# Mutating a nanobody against lumazine synthase

The target is 6,7-dimethyl-8-ribityllumazine synthase.

Target sequence: MGQTFEGHLVAEGLKVGIVVGRFNEFITSKLLGGAEDALRRHGASEADVDVAWVPGAFEIPFAAKKMAESGKYDAIITLGTVIRGSTPHFDYVCNEVAKGVGALNMSTGIPVIFGVLTTDTIEQAVERAGTKAGNKGWEAAAAAIEMANLSKELSK

Starting nanobody, numbered sequentially along the chain: QVQLQESGGGSVQPGGSLTLSCAASGYTGRILLSGWFRQAPGKENEGVAAIRVSTGRITYADSVKGRFTISRDNAKDTVYLRMNSLKPEDTAIYYCASLLRDYDTGDEDIYWGQGTQVTVSS

The two are predicted to dock like this:
Amino acid sequence: MGQTFEGHLVAEGLKVGIVVGRFNEFITSKLLGGAEDALRRHGASEADVDVAWVPGAFEIPFAAKKMAESGKYDAIITLGTVIRGSTPHFDYVCNEVAKGVGALNMSTGIPVIFGVLTTDTIEQAVERAGTKAGNKGWEAAAAAIEMANLSKELSK
Amino acid sequence: QVQLQESGGGSVQPGGSLTLSCAASGYTGRILLSGWFRQAPGKENEGVAAIRVSTGRITYADSVKGRFTISRDNAKDTVYLRMNSLKPEDTAIYYCASLLRDYDTGDEDIYWGQGTQVTVSS
Repeated sequence: MGQTFEGHLVAEGLKVGIVVGRFNEFITSKLLGGAEDALRRHGASEADVDVAWVPGAFEIPFAAKKMAESGKYDAIITLGTVIRGSTPHFDYVCNEVAKGVGALNMSTGIPVIFGVLTTDTIEQAVERAGTKAGNKGWEAAAAAIEMANLSKELSK
Repeated sequence: QVQLQESGGGSVQPGGSLTLSCAASGYTGRILLSGWFRQAPGKENEGVAAIRVSTGRITYADSVKGRFTISRDNAKDTVYLRMNSLKPEDTAIYYCASLLRDYDTGDEDIYWGQGTQVTVSS
């Protein structure tokens, strides 16, 4: 009978890095608040959660790479907001961020979670940065906890 | 109950100036960010300027850099938007916004003013 591997939602003892884009700061601040709240409620210590601010979503992969390569973290959460009406290069930014974050999982071997909102309107982004589980930042942190623990299980 | 009261809107000719203000009252908690959004006729709502209260760090939309200045008077809980060199494309309803952390729950939420009209007509 084969094994089933699962990452439990227990953040106690995890070290987590968060990269957050400053562009659309009202939204990204709510995403960060959601992520920090999810980590805390699952047992993470504030001292084990580091936050790096970058100018915008396009700069997220660079900072995430630096954090992932530092060897300090069990997972990296990336948070940002790209709204079609607020950037003339919407598709380019969205594609570059998604590709960059995805590539980091393969090249660094630690979970790097994509928590970047890509919406047509500010109102849509506000809805995705809601309270608790309705918050993309919360969802990204929950995924980070799960993937960090799954990664440890798979490496035993 | 949280109230954000805008004032200072109006009509002005291109090249003119206006200063918007927004006073916050009726809240329990801490304001993390104050800022301005706008919605022009037939267009989507967009961020204009924001100031982070704890650090004083300011951001602007590219379309207003060099023309608009945001500032905050912490003693009066009032944020200002000084708009210079106004253009017809600046015509919009301007909304004050505050990101507020509640003392009791720790929840963070965005509160909006009712909006003030700015019209720049040739």

All structures and binding changes here are a computational model's predictions, not experimental observations.

## D to L at position 102, D to S at position 104

What happens when the binder's CDR3 gives up two acidic side chains?

Result: The design is predicted to bind better and becomes the current lead. Neither position holds a steady contact with the target, before or after. Elsewhere, binder A50 leaves target F26, and binder D107 loses its salt bridge to target K132. These contacts do not explain the gain, and neither mutation can be credited alone.

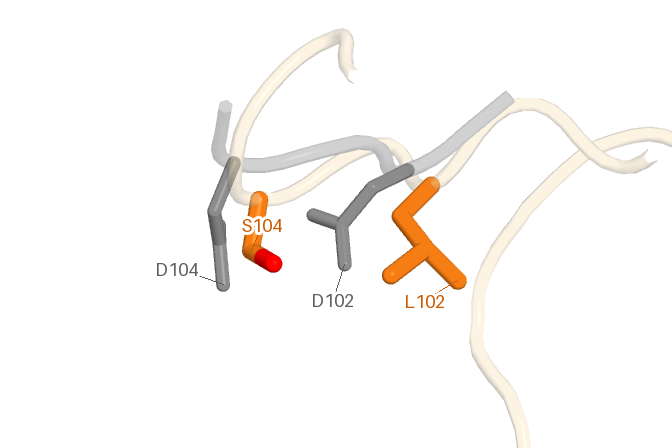
D to L at position 102 and D to S at position 104, with old side chains gray and new ones orange; no target residue (blue in close-ups) is near enough to appear. In every panel, a dashed line is a polar contact in that particular model; some don't hold up in repeat predictions, and the text doesn't count them.

## I to L at position 110

Can one isomer stand in for another in CDR3?

Result: The mutation is computed to be strongly unfavorable. Binder I110 rests against F26 and K30 on a target helix, whereas with leucine the model finds no reliable binding pose. Leucine branches one carbon farther from the backbone, so shape probably matters here as well as hydrophobicity.

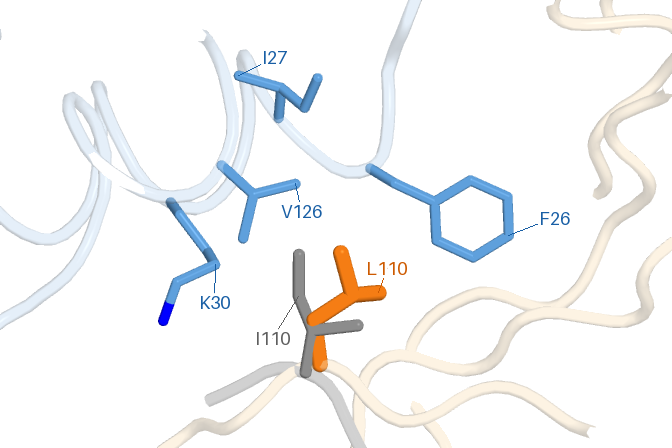
I to L at position 110, beside target F26, I27, K30 and V126.

## L to G at position 99

How does CDR3 fare with this side chain removed?

Result: The design scores far below the current lead. Binder L99 also lies against target F26 and K30, and without it the complex cannot be modelled with confidence. Glycine probably leaves a gap in the packing and may loosen the loop.

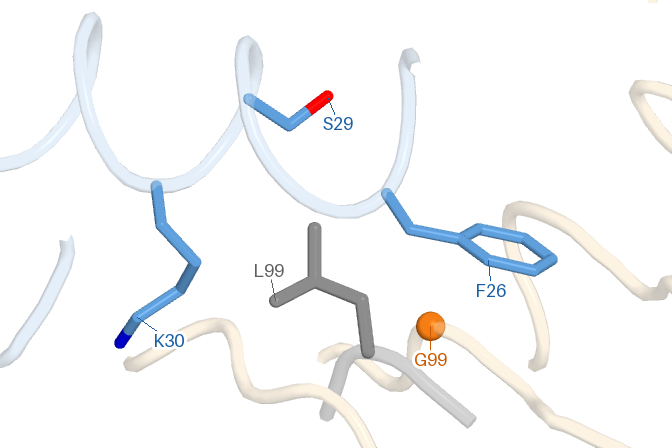
L to G at position 99, beside target F26, S29 and K30.

## R to L at position 52, A to I at position 97

What do these hydrophobic replacements in CDR2 and CDR3 do?

Result: Binding is predicted to be much weaker. In the current lead, binder R52 forms a salt bridge with target E25 and a hydrogen bond with target S29, while binder A97 touches target F26. The mutant has no dependable pose. Leucine cannot make those polar bonds and isoleucine may crowd the ring, so either could be responsible.

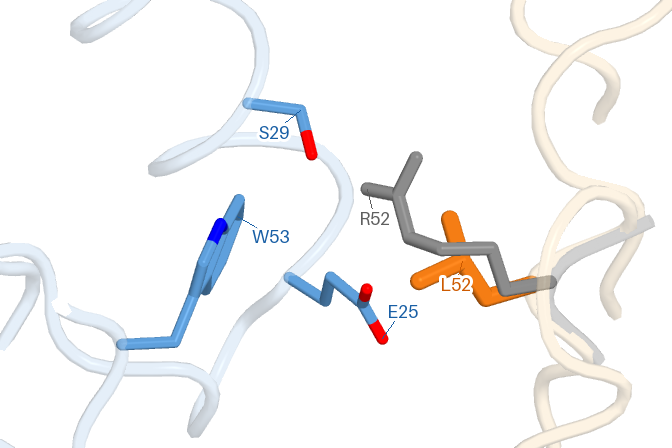
R to L at position 52, overlaid on the earlier design's pose, with target E25, S29 and W53.

## S to T at positions 34 and 98

What does one extra methyl group each in CDR1 and CDR3 do?

Result: The design scores below the current lead. Both positions only graze target F26, as serine or as threonine, so the contacts leave the loss unexplained.

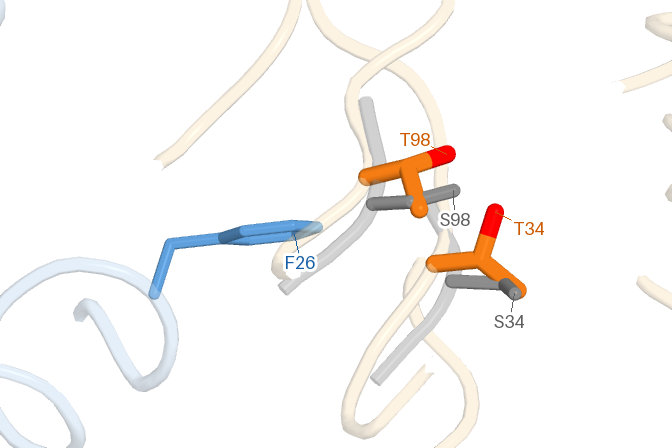
S to T at positions 34 and 98, near target F26.

## L to I at position 33, R to F at position 52

How does an isomer in CDR1 combine with an aromatic ring in CDR2?

Result: This pair is predicted to bind far worse, and its placement on the target is uncertain. Binder L33 had nestled against target E25 and F26, a fit that different branching may disturb. Phenylalanine also cannot replace the bonds from binder R52 to target E25 and S29. The two effects cannot be separated.

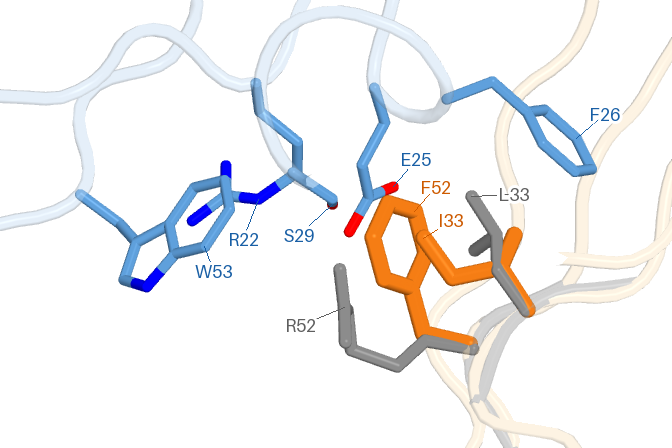
L to I at position 33 and R to F at position 52, overlaid on the earlier design's pose, with target R22, E25, F26, S29 and W53.

## L to Y at position 33, E to A at position 108

What follows from enlarging a CDR1 residue while trimming one in CDR3?

Result: The combination is computed to be highly unfavorable and yields no trustworthy pose. Tyrosine may be too large for the place binder L33 occupies against target E25 and F26. Binder E108 had a backbone hydrogen bond to target K30, which alanine could in principle keep, but neither mutation is tested alone.

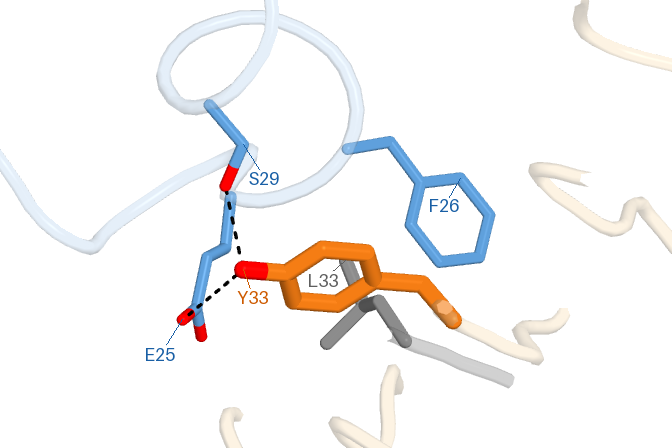
L to Y at position 33, beside target E25, F26 and S29.

## E to L at position 108

What if this CDR3 glutamate becomes leucine?

Result: The design is predicted to bind more tightly and takes over as the current lead. The backbone hydrogen bond to target K30 survives, so it does not need glutamate. Binder A50 returns to target F26 and binder D107 meets target T131, while binder N45 stops packing against target I122. The gain may come from these small shifts, or from having an uncharged side chain of moderate size beside the helix.

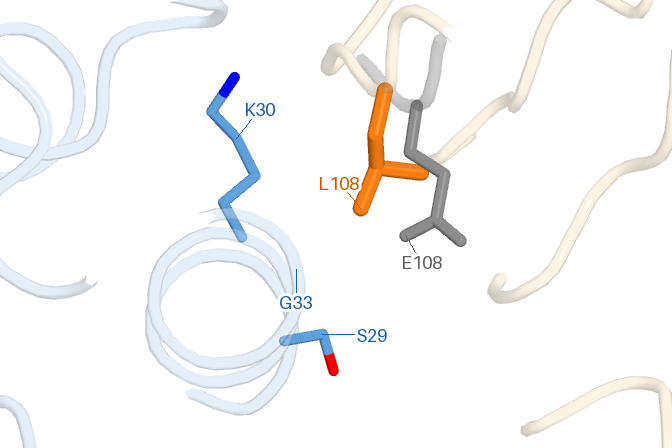
E to L at position 108, beside target S29, K30 and G33.

## S to M at position 34

Does a longer, flexible side chain in CDR1 make a difference?

Result: The design scores about level with the current lead, which stays in place. Like serine, methionine only brushes target F26, so its extra length appears to add little.

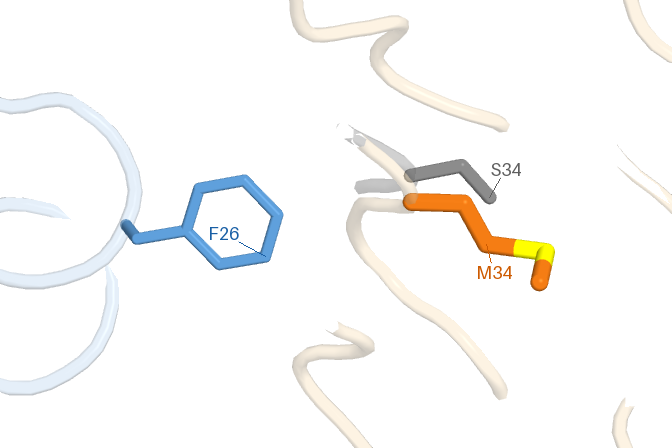
S to M at position 34, near target F26.

## L to Y at position 108

How does an aromatic ring compare with the new CDR3 leucine?

Result: It is predicted to bind much more weakly. Binder Y108 keeps the backbone hydrogen bond to target K30 and adds packing against target G33. However, binder R101 now sits near target R40, another positive charge. The bulky ring may shift the loop into a repulsive arrangement.

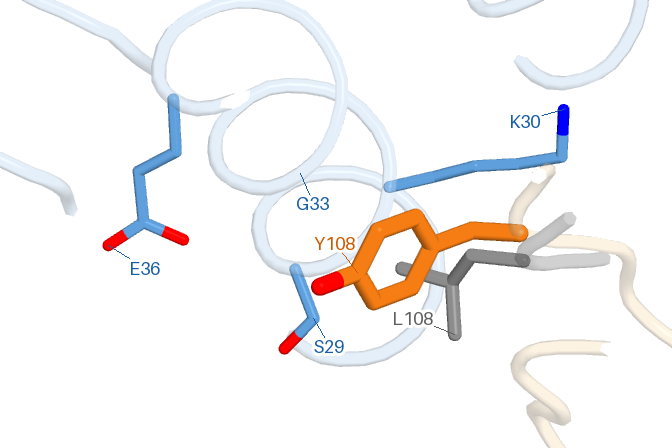
L to Y at position 108, beside target S29, K30, G33 and E36.

## G to R at position 35, A to S at position 50

What happens when two small residues, in CDR1 and CDR2, become more polar?

Result: The design falls far below the current lead in score, with no well-defined pose. Binder G35 had skimmed target F26, and binder A50 had packed against it. Arginine may not fit there, and a hydroxyl may suit the ring less than a bare methyl group does.

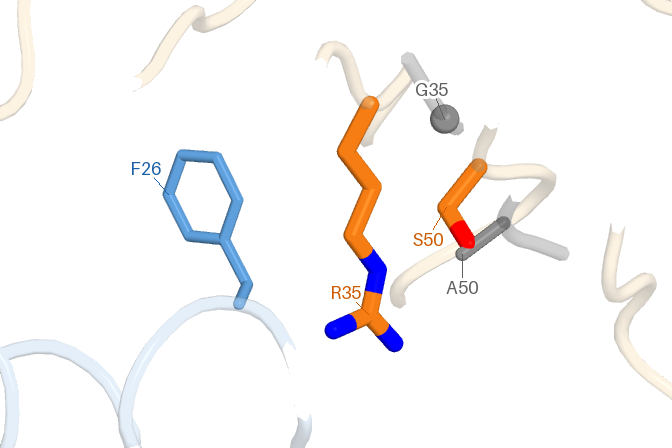
G to R at position 35 and A to S at position 50, near target F26.

## R to S at position 52

What does the CDR2 arginine contribute by itself?

Result: With serine, the design is predicted to bind worse. Binder R52 bonds to target E25 and S29 and, in the current lead, also leans on target W53 in a strand. Serine keeps none of these contacts, and binder A50 slips off target F26. This suggests that both reach and positive charge are useful here.

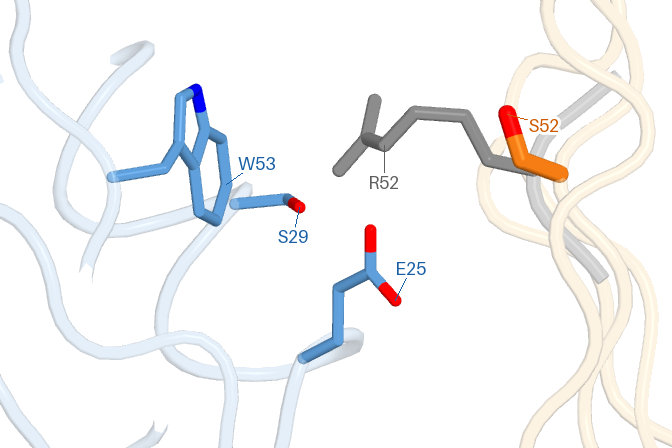
R to S at position 52, with target E25, S29 and W53.

## I to Y at position 110

How does this CDR3 position respond to a large, polar ring?

Result: The mutation is computed to be very unfavorable. Binder Y110 still touches target F26 and K30, reaches target I27 and V126, and hydrogen-bonds to the backbone of target F26. Binder L108 also gains packing against target K30. Yet binder L99 loses target F26, binder D107 loses target T131, and binder R101 approaches the like-charged target R40. Tyrosine seems to win its contacts by displacing its neighbors.

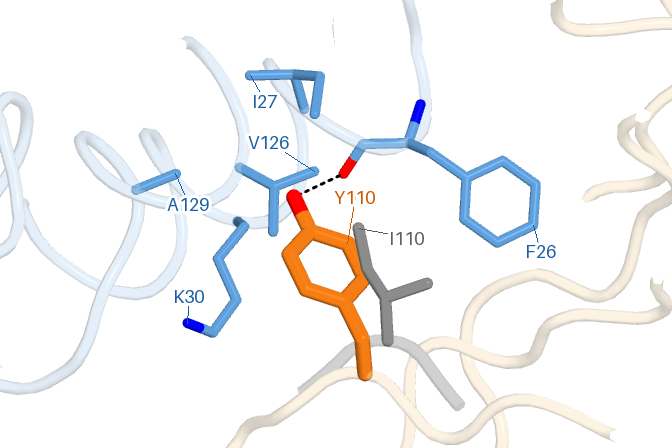
I to Y at position 110, among target F26, I27, K30, V126 and A129.

## A to F at position 97, I to Y at position 110

What if that tyrosine comes with a second ring in CDR3?

Result: The design scores far below the current lead, and the model cannot place it reliably. Binder A97 and I110 both contact target F26, so two rings may overfill that space. Tyrosine alone is already costly, which leaves phenylalanine's share unknown.

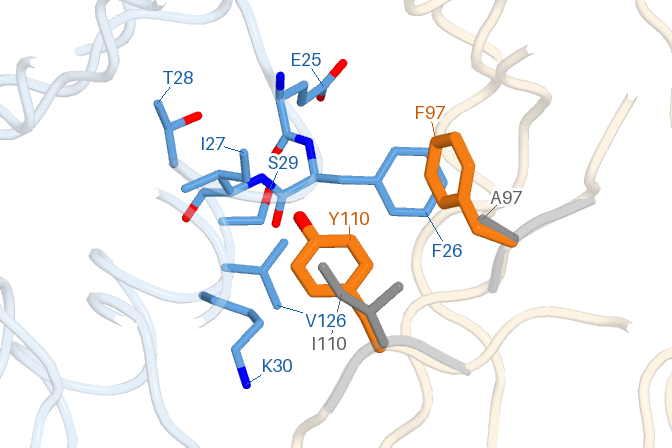
A to F at position 97 and I to Y at position 110, overlaid on the earlier design's pose, with target residues including F26, K30 and V126.

## L to S at position 33

How does a small, polar residue do at this CDR1 site?

Result: Predicted binding is much worse. Binder S33 still touches target F26, but it trades packing against target E25 for a hydrogen bond, and binder D107 leaves target T131. The new bond apparently cannot make up for leucine's nonpolar surface.

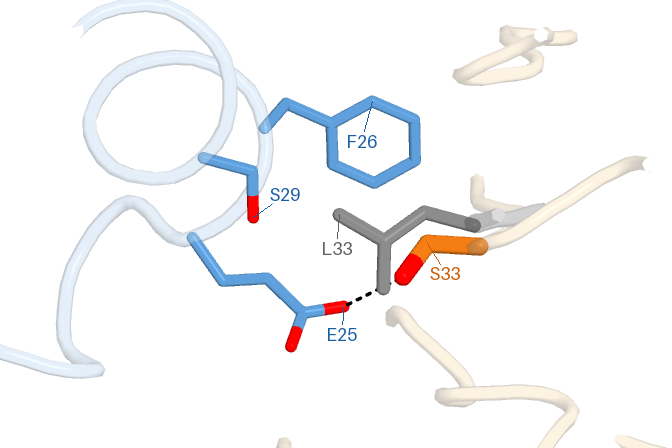
L to S at position 33, beside target E25, F26 and S29.

## L to W at position 33, R to P at position 52

What comes of tryptophan in CDR1 together with proline in CDR2?

Result: The pair is computed to be strongly unfavorable, and no convincing pose emerges. Tryptophan may crowd target E25 and F26, where binder L33 sat. Proline cannot reproduce arginine's contacts with target E25, S29 and W53, and it may distort the loop.

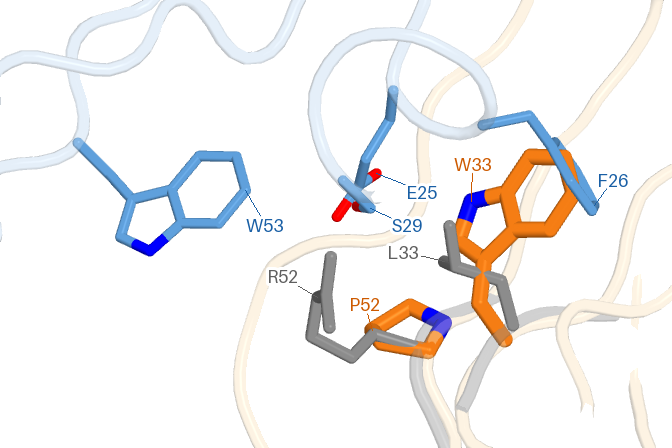
L to W at position 33 and R to P at position 52, overlaid on the earlier design's pose, with target E25, F26, S29 and W53.

## L to I at positions 32 and 100

What do these isomer swaps in CDR1 and CDR3 do?

Result: The design scores above the current lead and replaces it. Neither position touches the target consistently, before or after, so contacts offer no explanation. Each adjoins a packing residue, binder L33 or L99, and an effect on loop shape is conceivable.

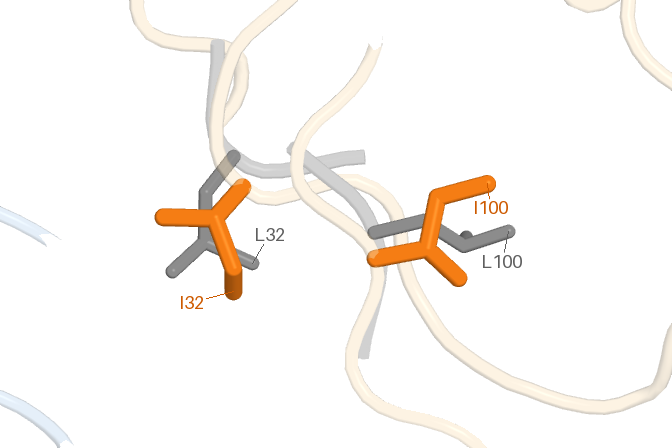
L to I at positions 32 and 100, with no target residue near enough to appear.

## T to Q at position 105, I to Y at position 110

How does the tyrosine fare alongside a longer polar residue in CDR3?

Result: The design is predicted to bind far more weakly. Binder T105 had only grazed target K132, while Q105 makes a backbone hydrogen bond to target R41, and binder D107 gains a salt bridge to that arginine. Binder Y110 again bonds to the backbone of target F26 and packs against target F26, K30 and V126. Once more binder L99 loses target F26, suggesting the same crowding.

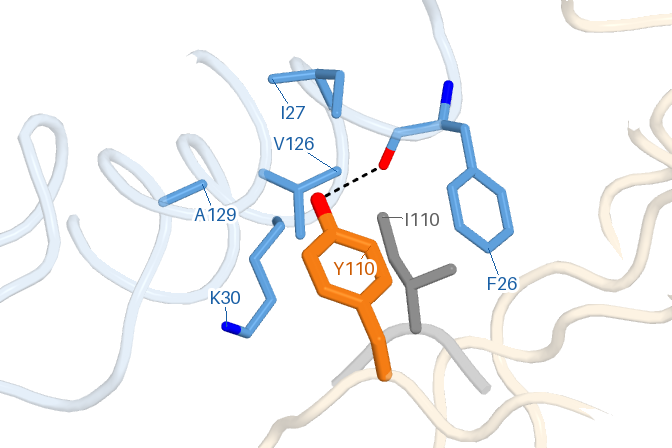
I to Y at position 110, among target F26, I27, K30, V126 and A129.

## What this target wants from a binder

The best design carries L to I at positions 32 and 100, D to L at position 102, D to S at position 104, and E to L at position 108. It is predicted to bind far better than the starting nanobody, with a confidently modelled interface.

Final sequence: QVQLQESGGGSVQPGGSLTLSCAASGYTGRIILSGWFRQAPGKENEGVAAIRVSTGRITYADSVKGRFTISRDNAKDTVYLRMNSLKPEDTAIYYCASLIRLYSTGDLDIYWGQGTQVTVSS

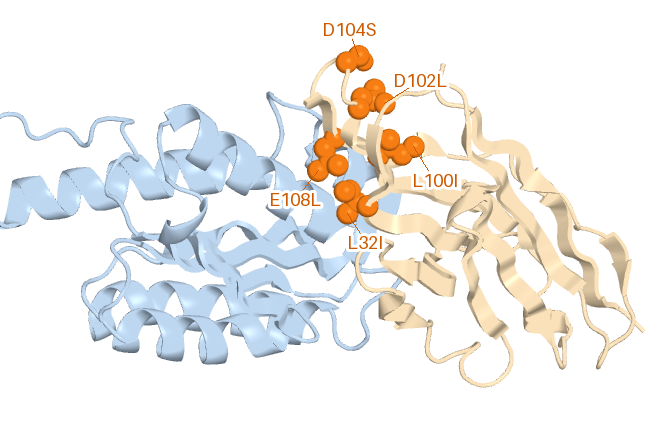
The final complex, with the target pale blue, the binder pale orange and side chains that differ from the start as orange spheres.

The interface centers on target F26, surrounded by binder L33, F37, A50, A97, L99 and I110. The predictions favor keeping leucine at binder positions 33 and 99 and isoleucine at 110. Small residues at 35, 50 and 97 also look safest, though these are changed only in pairs of mutations.

Around this core, the predictions favor arginine at binder position 52, reaching target E25, S29 and W53, and leucine at 108, which in the final design lies against target G33. Binder R101, D107 and D109 form salt bridges with target D37, K132 and K30, respectively, although no mutation tests them.

The predictions disfavor large rings at binder positions 108 and 110, even when they add contacts, as well as trimming the side chains at 33, 52 or 99. They favor leaving the packing around target F26 intact and making changes at the edge of the interface or just outside it.